Researcher: The target is a DNA-directed RNA polymerase subunit: MFFLYNLERRVTLHPSYFGKNMHELVTGKLLKDVEGTCTGSYYIISIMDTFDISEGRILPGSGLAEFTVGYRAVVWRPFKGETVDAVVVSVNQHGFFAEAGPLRIFVSTHLIPQDTKWDPNATPPQFTNNEDTTIEVGTHVRVKILGTRAEVGELWAIGSIKEDYLGTLQV

The starting minibinder is: DLLGGKYDTRQDFIDAIRQIVAELAKKGMPKNKADALAEFLIEKIGKEYVKVYPDGSVEVPPISENEMAILILEFLVEKRKQQ

Here is the predicted structure of the unmutated complex.
Amino acid sequence: MFFLYNLERRVTLHPSYFGKNMHELVTGKLLKDVEGTCTGSYYIISIMDTFDISEGRILPGSGLAEFTVGYRAVVWRPFKGETVDAVVVSVNQHGFFAEAGPLRIFVSTHLIPQDTKWDPNATPPQFTNNEDTTIEVGTHVRVKILGTRAEVGELWAIGSIKEDYLGTLQV
Amino acid sequence: DLLGGKYDTRQDFIDAIRQIVAELAKKGMPKNKADALAEFLIEKIGKEYVKVYPDGSVEVPPISENEMAILILEFLVEKRKQQ
Repeated sequence: MFFLYNLERRVTLHPSYFGKNMHELVTGKLLKDVEGTCTGSYYIISIMDTFDISEGRILPGSGLAEFTVGYRAVVWRPFKGETVDAVVVSVNQHGFFAEAGPLRIFVSTHLIPQDTKWDPNATPPQFTNNEDTTIEVGTHVRVKILGTRAEVGELWAIGSIKEDYLGTLQV
Repeated sequence: DLLGGKYDTRQDFIDAIRQIVAELAKKGMPKNKADALAEFLIEKIGKEYVKVYPDGSVEVPPISENEMAILILEFLVEKRKQQ
């Protein structure tokens, strides 16, 4: 799900950038520094506005100007109970991993429909019900998020395909 | 839901994506990055979601704001890895 967060960050600029349009330059540098990054339990997509730009101070070692910037950002994070469409990236006897953009999702065998069995001898290795369902690398799946976990610089989730409206997609 | 429905031509679908990206660019995204995002979305959605009919019209299933956000994040994270 996406949210609107109020955040703060230190931004550095070369002093040659001082002058007209300082607000625009600080905003552009801020966006470059945070866009698409994972900061704790969420990803930053975009900046809505900036506020409370501090006075610049010159850092003794580098000579760069440092600003403390308050900003409002559109963020994204996995939310328990949401469904996401993902692509399977690996499969093993314990389940499969899928990715929804930067989010990594693990679906254990216990959260795969019971008729869909692990087949290590298939090429490639897969889960299959030997009918219309095959889960292998590259398969598109609809997954329900059951839980989320933040690691250093990364988010991942536990998912399920064990409900009627979940599982493999015809794309 | 964004983009969902039928478009008279593929160009109408492309224009819809460019309009969405243009709104994001107003918030400080550099033009070259915005253009690259638009091309990524056109290719990704056009390949994976779009049905093309013999008369040249295009049908796109409903794409939620959350699905769009995930696609944009995919682009942004990949772009950062290339730096």

Modeller: Every structure and effect on binding here is a computer prediction, not a measurement.

Researcher: What does p.Ile70Val do in the binder's third helix?

Modeller: It is predicted to impair binding. Ile70 rests against the target's Trp76, Val84 and Ala100, whereas the valine candidate cannot be placed reliably. Being a carbon shorter, valine may underfill that hydrophobic patch. The starting design remains the template, the best so far, on which each candidate is built and against which it is judged.

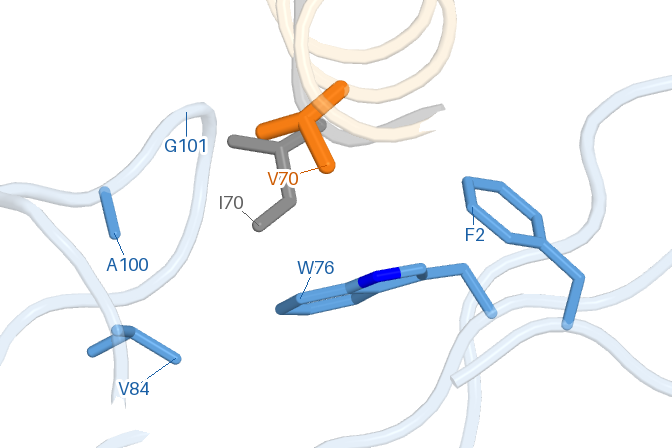
Binder mutation p.Ile70Val beside target Trp76, Val84 and Ala100, with the old side chain gray, the new one orange and target residues blue. Dashes in these pictures mark polar contacts in a single prediction; the discussion ignores those that don't recur across predictions.

Researcher: What about p.Glu48Thr in helix 2 with p.Leu73Ile in helix 3?

Modeller: The pair ranks lower. Glu48 only grazes target His140 and Val171, while Leu73 nestles among target Tyr43, Ile45, Trp76 and Pro102. Disturbing that cluster is a plausible cause, but this candidate's placement is uncertain, and it cannot separate the mutations.

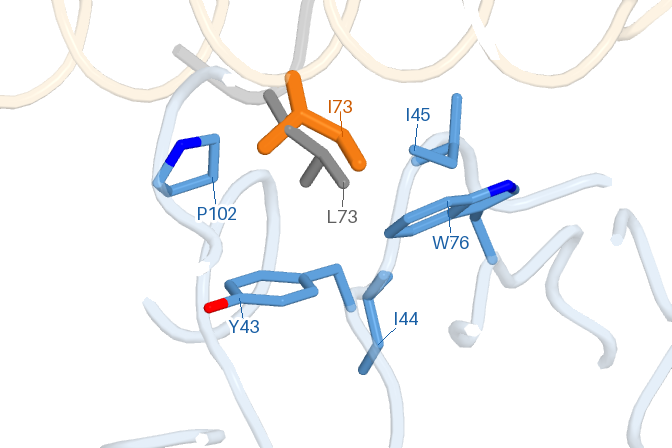
Binder mutation p.Leu73Ile with target Tyr43, Ile45, Trp76 and Pro102.

Researcher: And p.Glu67Gln with p.Glu74Gln, both in helix 3?

Modeller: Together they are expected to help, and this becomes the template. Glu67 puts a negative charge near the target's Asp85. Neutral Gln67 lies against that residue and hydrogen-bonds to its backbone. Position 74 eases away from target Gly101, and binder Ala69 gains contact with target Phe2 and Trp76. Relief of charge repulsion is a likely explanation, though neither mutation is seen alone.

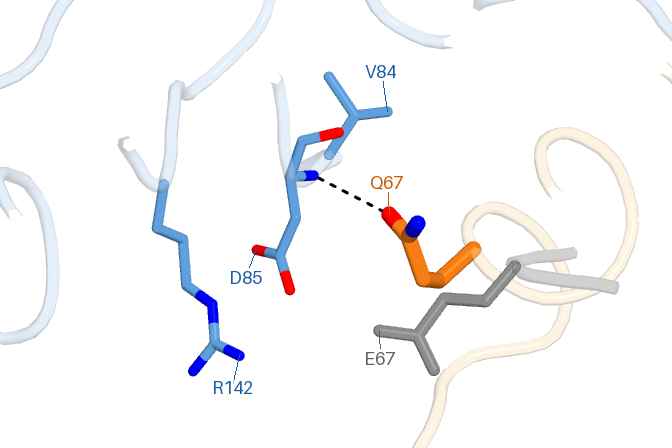
Binder mutation p.Glu67Gln with target Val84, Asp85 and Arg142.

Researcher: How does the loop mutation p.Asp8Glu fare?

Modeller: It ranks about level, so the template keeps Asp8. Neither side chain makes lasting contact with the target, and the charge is unchanged.

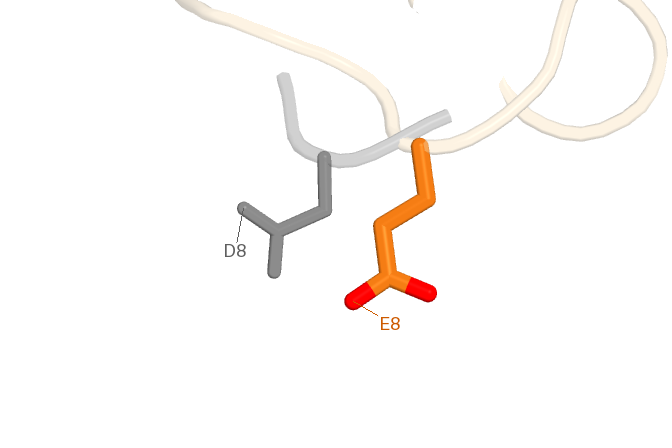
Binder mutation p.Asp8Glu, with no target residue near enough to show.

Researcher: What happens with p.Arg80Gln in helix 3?

Modeller: That is computed to be unfavorable. Arg80 hydrogen-bonds to the target backbone at Lys32 and Glu35 and leans on Thr37. Glutamine retains only the bond to Lys32, probably because it lacks arginine's reach and broad spread of hydrogen-bond donors.

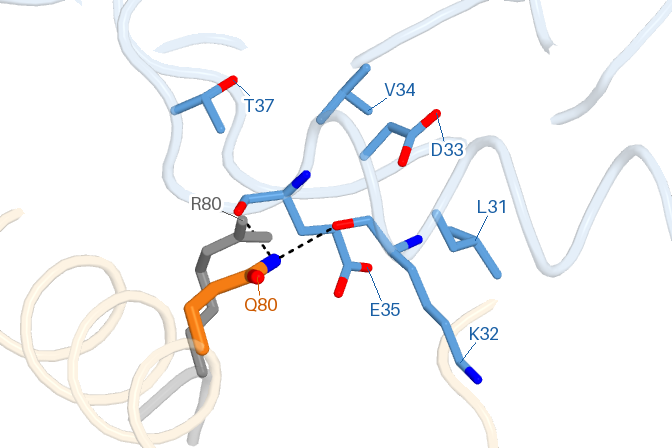
Binder mutation p.Arg80Gln with target Lys32, Glu35 and Thr37.

Researcher: And p.Glu65Gln, near the other end of that helix?

Modeller: Predicted binding is essentially unchanged, and Glu65 stays. Glutamate skims the target's Phe2 and glutamine sits more fully against it, but the closer contact brings no evident advantage.

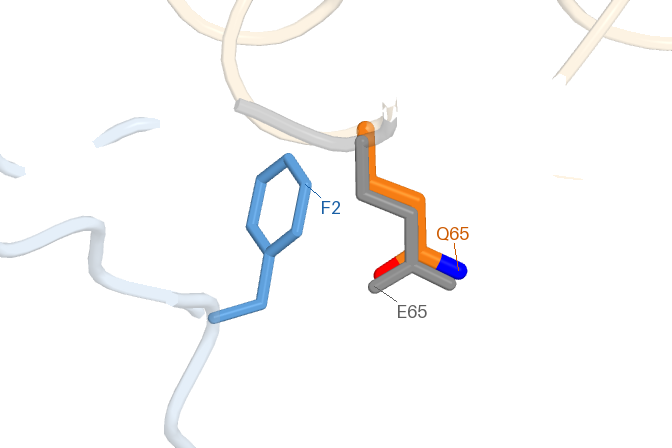
Binder mutation p.Glu65Gln beside target Phe2.

Researcher: What does p.Glu48Thr do by itself?

Modeller: It ranks far higher and joins the template. Where glutamate brushes the target's His140, threonine settles against it, suggesting that a compact, neutral side chain fits better. Binder Leu76 and Val77 also gain contact with target Glu35 and Gly36, respectively, although binder Asn66 and Ala69 lose some packing. This casts suspicion on p.Leu73Ile in the earlier pair, though the template has changed in between.

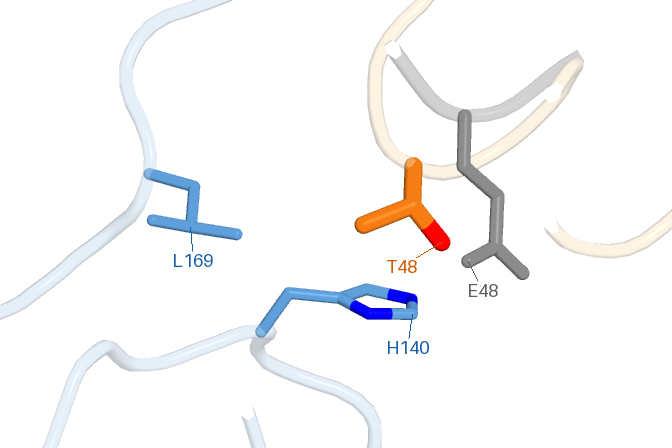
Binder mutation p.Glu48Thr with target His140 and Leu169.

Researcher: How about p.Ile70Arg?

Modeller: It is expected to hurt. Arginine still meets target Trp76 and Ala100 but loses Val84, and the binder shifts. Its Lys44 gains a salt bridge to target Glu99, while its Thr48 leaves target His140 and its Tyr49 loses a hydrogen bond to target Asp85. The hydrophobic patch seems to accommodate a long, charged side chain poorly.

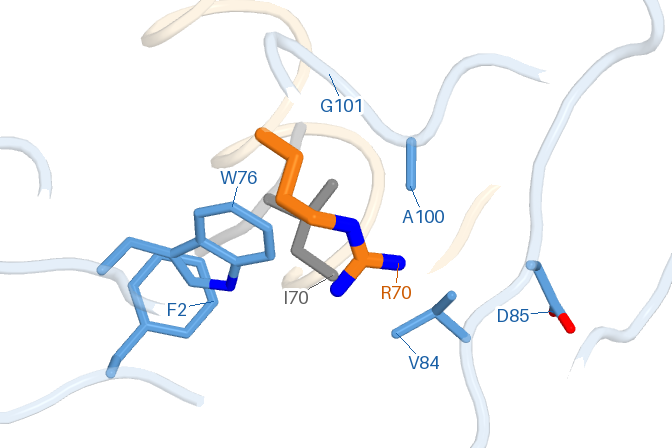
Binder mutation p.Ile70Arg with target Trp76, Val84, Asp85 and Ala100.

Researcher: What comes of p.Val50Trp, in the loop after helix 2?

Modeller: This candidate is less likely to bind, by the model. Valine lightly touches the target's Val171, and tryptophan finds no stable partner despite its size. Helix 3 gains some contacts and loses another, so the interface offers no clear explanation.

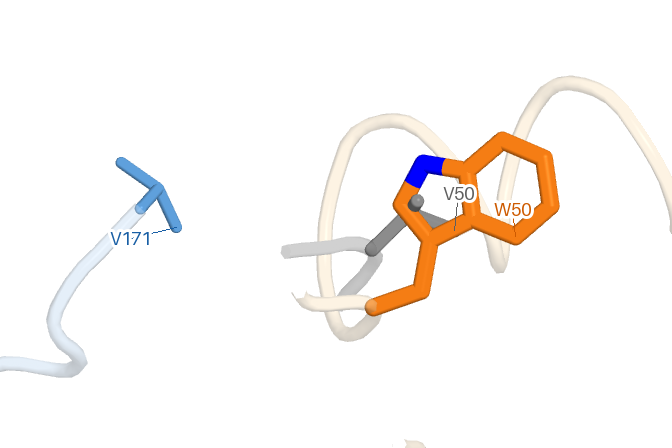
Binder mutation p.Val50Trp near target Val171.

Researcher: Suppose p.Lys51Tyr in the first strand comes with p.Gln74Asn in helix 3?

Modeller: That combination ranks far lower. Tyr51 loses lysine's faint contact with target Val171, and the shorter Asn74 hardly reaches target Gly101, which Gln74 rests on in the current template. Binder Thr48, Val77 and Arg80 also lose packing, despite gains at Asn66 and Ala69. The loosening may explain the result, but either mutation could be responsible.

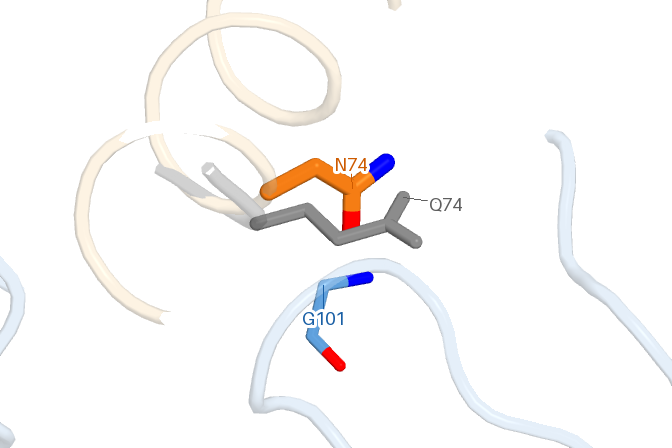
Binder mutation p.Gln74Asn beside target Gly101.

Researcher: What is the prediction for p.Leu73Val?

Modeller: It is computed to be unfavorable. Valine meets the same target residues as leucine, Tyr43, Ile45, Trp76 and Pro102, and only binder Glu65's contact with target Phe2 disappears, so the contacts explain little. Valine is smaller and branches next to the backbone, which may make for a looser fit or a less stable helix.

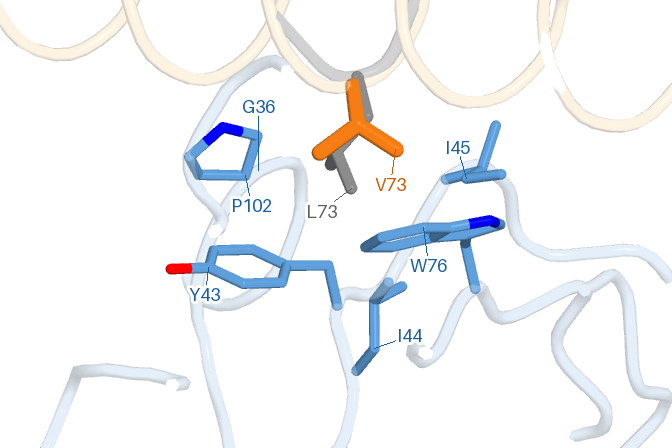
Binder mutation p.Leu73Val among target Tyr43, Ile45, Trp76 and Pro102.

Researcher: And p.Leu73Ile with p.Leu76Lys, a helical turn apart?

Modeller: They are predicted to impair binding severely. In the template both leucines touch the target's Ile45, with Leu76 also against target Glu35. The candidate has no dependable bound arrangement. Reshaping one hydrophobic side chain while putting a charge on its neighbor could spoil this face of the helix, but their shares are unknown.

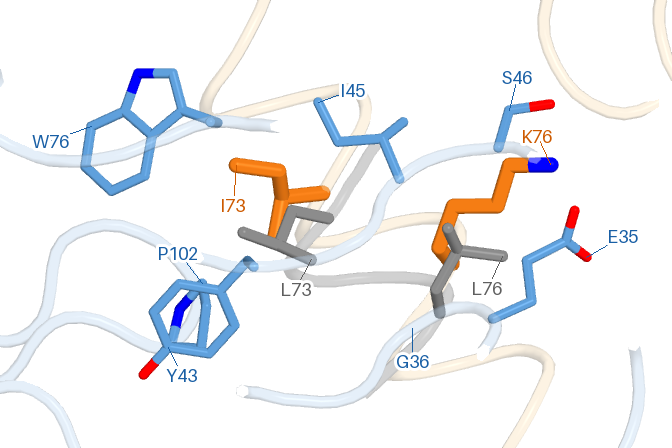
Binder mutations p.Leu73Ile and p.Leu76Lys with target Glu35, Tyr43, Ile45 and Trp76.

Researcher: How do p.Asn66Gln and p.Ile70Glu do together in helix 3?

Modeller: They rank lower. Asn66 hydrogen-bonds to target Trp76 and Glu82, and the longer glutamine trades those bonds for contact with target Phe2. Glu70 touches Phe2 and Trp76 and hydrogen-bonds to the latter, but gives up target Val84 and Ala100. Binder Tyr49 and Gln67 also lose their bonds to target Asp85. Both lost polar pairing and lost hydrophobic cover may contribute.

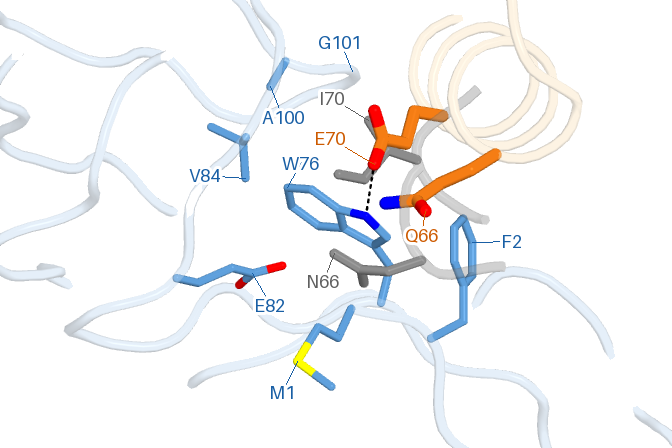
Binder mutations p.Asn66Gln and p.Ile70Glu with target Phe2, Trp76, Glu82 and Val84.

Researcher: What about p.Pro30Phe, in the loop after helix 1?

Modeller: It is predicted to improve binding and enters the template. Proline has no consistent target contact. Phenylalanine lies against target Ile45 and Ser46, and its backbone hydrogen-bonds to Ser46. Neighboring binder Met29 now meets target Ser46, Met48 and Val74. A large ring and a freer backbone apparently let the loop extend the interface, outweighing contacts lost at binder Thr48, Glu65 and Val77.

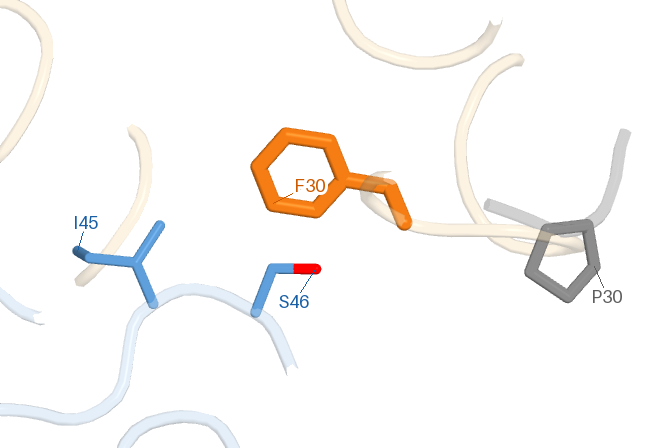
Binder mutation p.Pro30Phe beside target Ile45 and Ser46, with the old binder overlaid on the new pose.

Researcher: What if p.Lys31Glu in that loop accompanies p.Leu73Ile?

Modeller: By the model, that candidate is far less likely to bind. Glu31 loses lysine's glancing contact with target Ile47 and Met48, while Ile73 keeps leucine's partners. Hydrogen bonds from binder Phe30 to target Ser46 and from binder Asn66 to target Glu82 vanish, and those of binder Arg80 rearrange. Each candidate containing Ile73 ranks lower, but always with a second mutation, so the charge reversal may matter too.

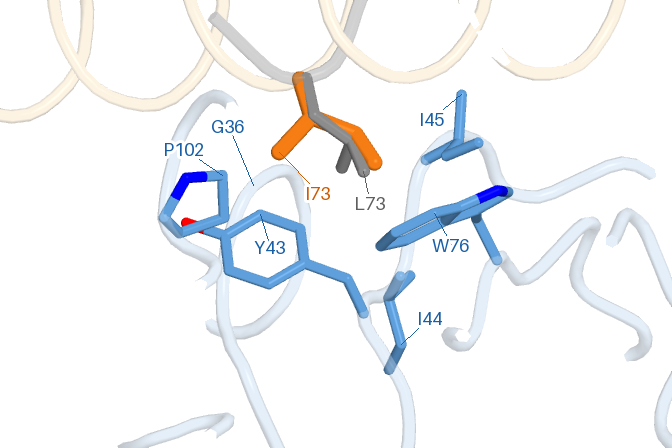
Binder mutation p.Leu73Ile among target Tyr43, Ile45, Trp76 and Pro102.

Researcher: And p.Ile72Ser with p.Leu76Met in helix 3?

Modeller: The pair is expected to help greatly, and both are kept. Position 72 only skims target Ile45 before and after. Leu76 touches target Gly36 and Ile45, while Met76 lies against Glu35 and Ile45. Binder Lys27, Thr48 and Glu65 gain contact with target Met48, His140 and Phe2, respectively, though some packing on target Trp76 is lost. Flexible methionine may let the binder seat better, but the smaller serine could also contribute.

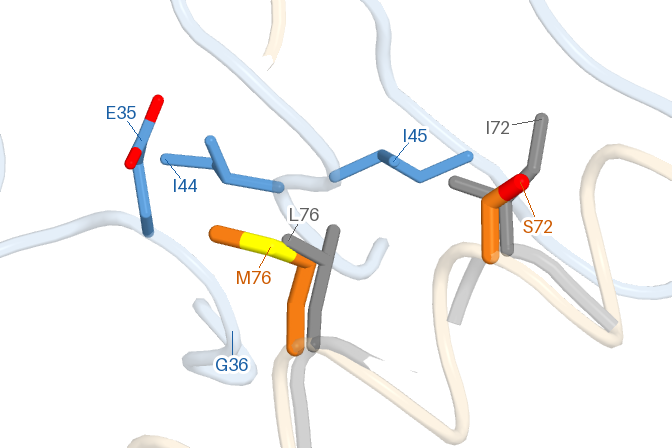
Binder mutations p.Ile72Ser and p.Leu76Met with target Glu35, Gly36 and Ile45.

Researcher: Which candidate ranks highest overall?

Modeller: That one, far above the start. It carries p.Pro30Phe, p.Glu48Thr, p.Glu67Gln, p.Ile72Ser, p.Glu74Gln and p.Leu76Met, and its interface is predicted with confidence.

Its sequence is: DLLGGKYDTRQDFIDAIRQIVAELAKKGMFKNKADALAEFLIEKIGKTYVKVYPDGSVEVPPISENQMAILSLQFMVEKRKQQ

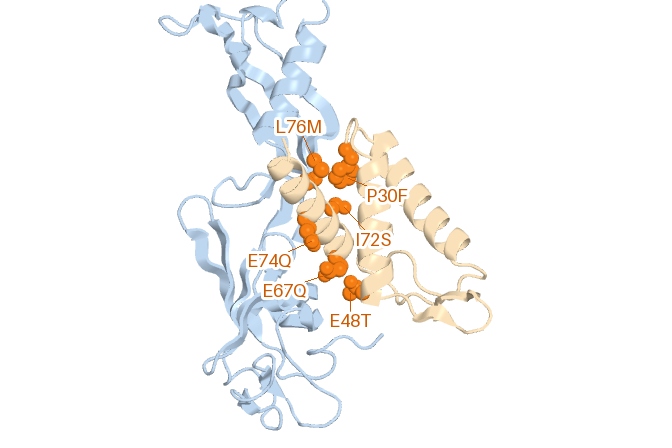
The whole final complex, with the target pale blue, the binder pale orange and side chains that differ from the start as orange spheres.

Researcher: What does this target want from a binder?

Modeller: The predictions favor a helix with a closely fitted hydrophobic face. Binder Ile70 covers target Trp76, Val84 and Ala100, and binder Leu73 sits among target Tyr43, Ile45, Trp76 and Pro102. The binder's Val77 and Met76 continue that face, with methionine favored in the company of Ser72. Hydrogen bonds hold both ends, from binder Asn66 to target Trp76 and Glu82, and from the long binder Arg80 to the target backbone at Lys32, Asp33 and Glu35.

Around that core, they favor neutral polar side chains, with binder Gln67 and Tyr49 at target Asp85, binder Gln74 at target Gly101, and compact binder Thr48 at target His140. An aromatic residue at binder position 30, alongside Met29, widens the interface over the target strand bearing Ile45 and Ser46.

They disfavor shrinking or charging binder position 70, shortening Arg80, and placing tryptophan at 50 or valine at 73. On the less certain evidence of paired mutations, they also argue against isoleucine at 73, lysine at 76 and a negative charge facing the target's Asp85.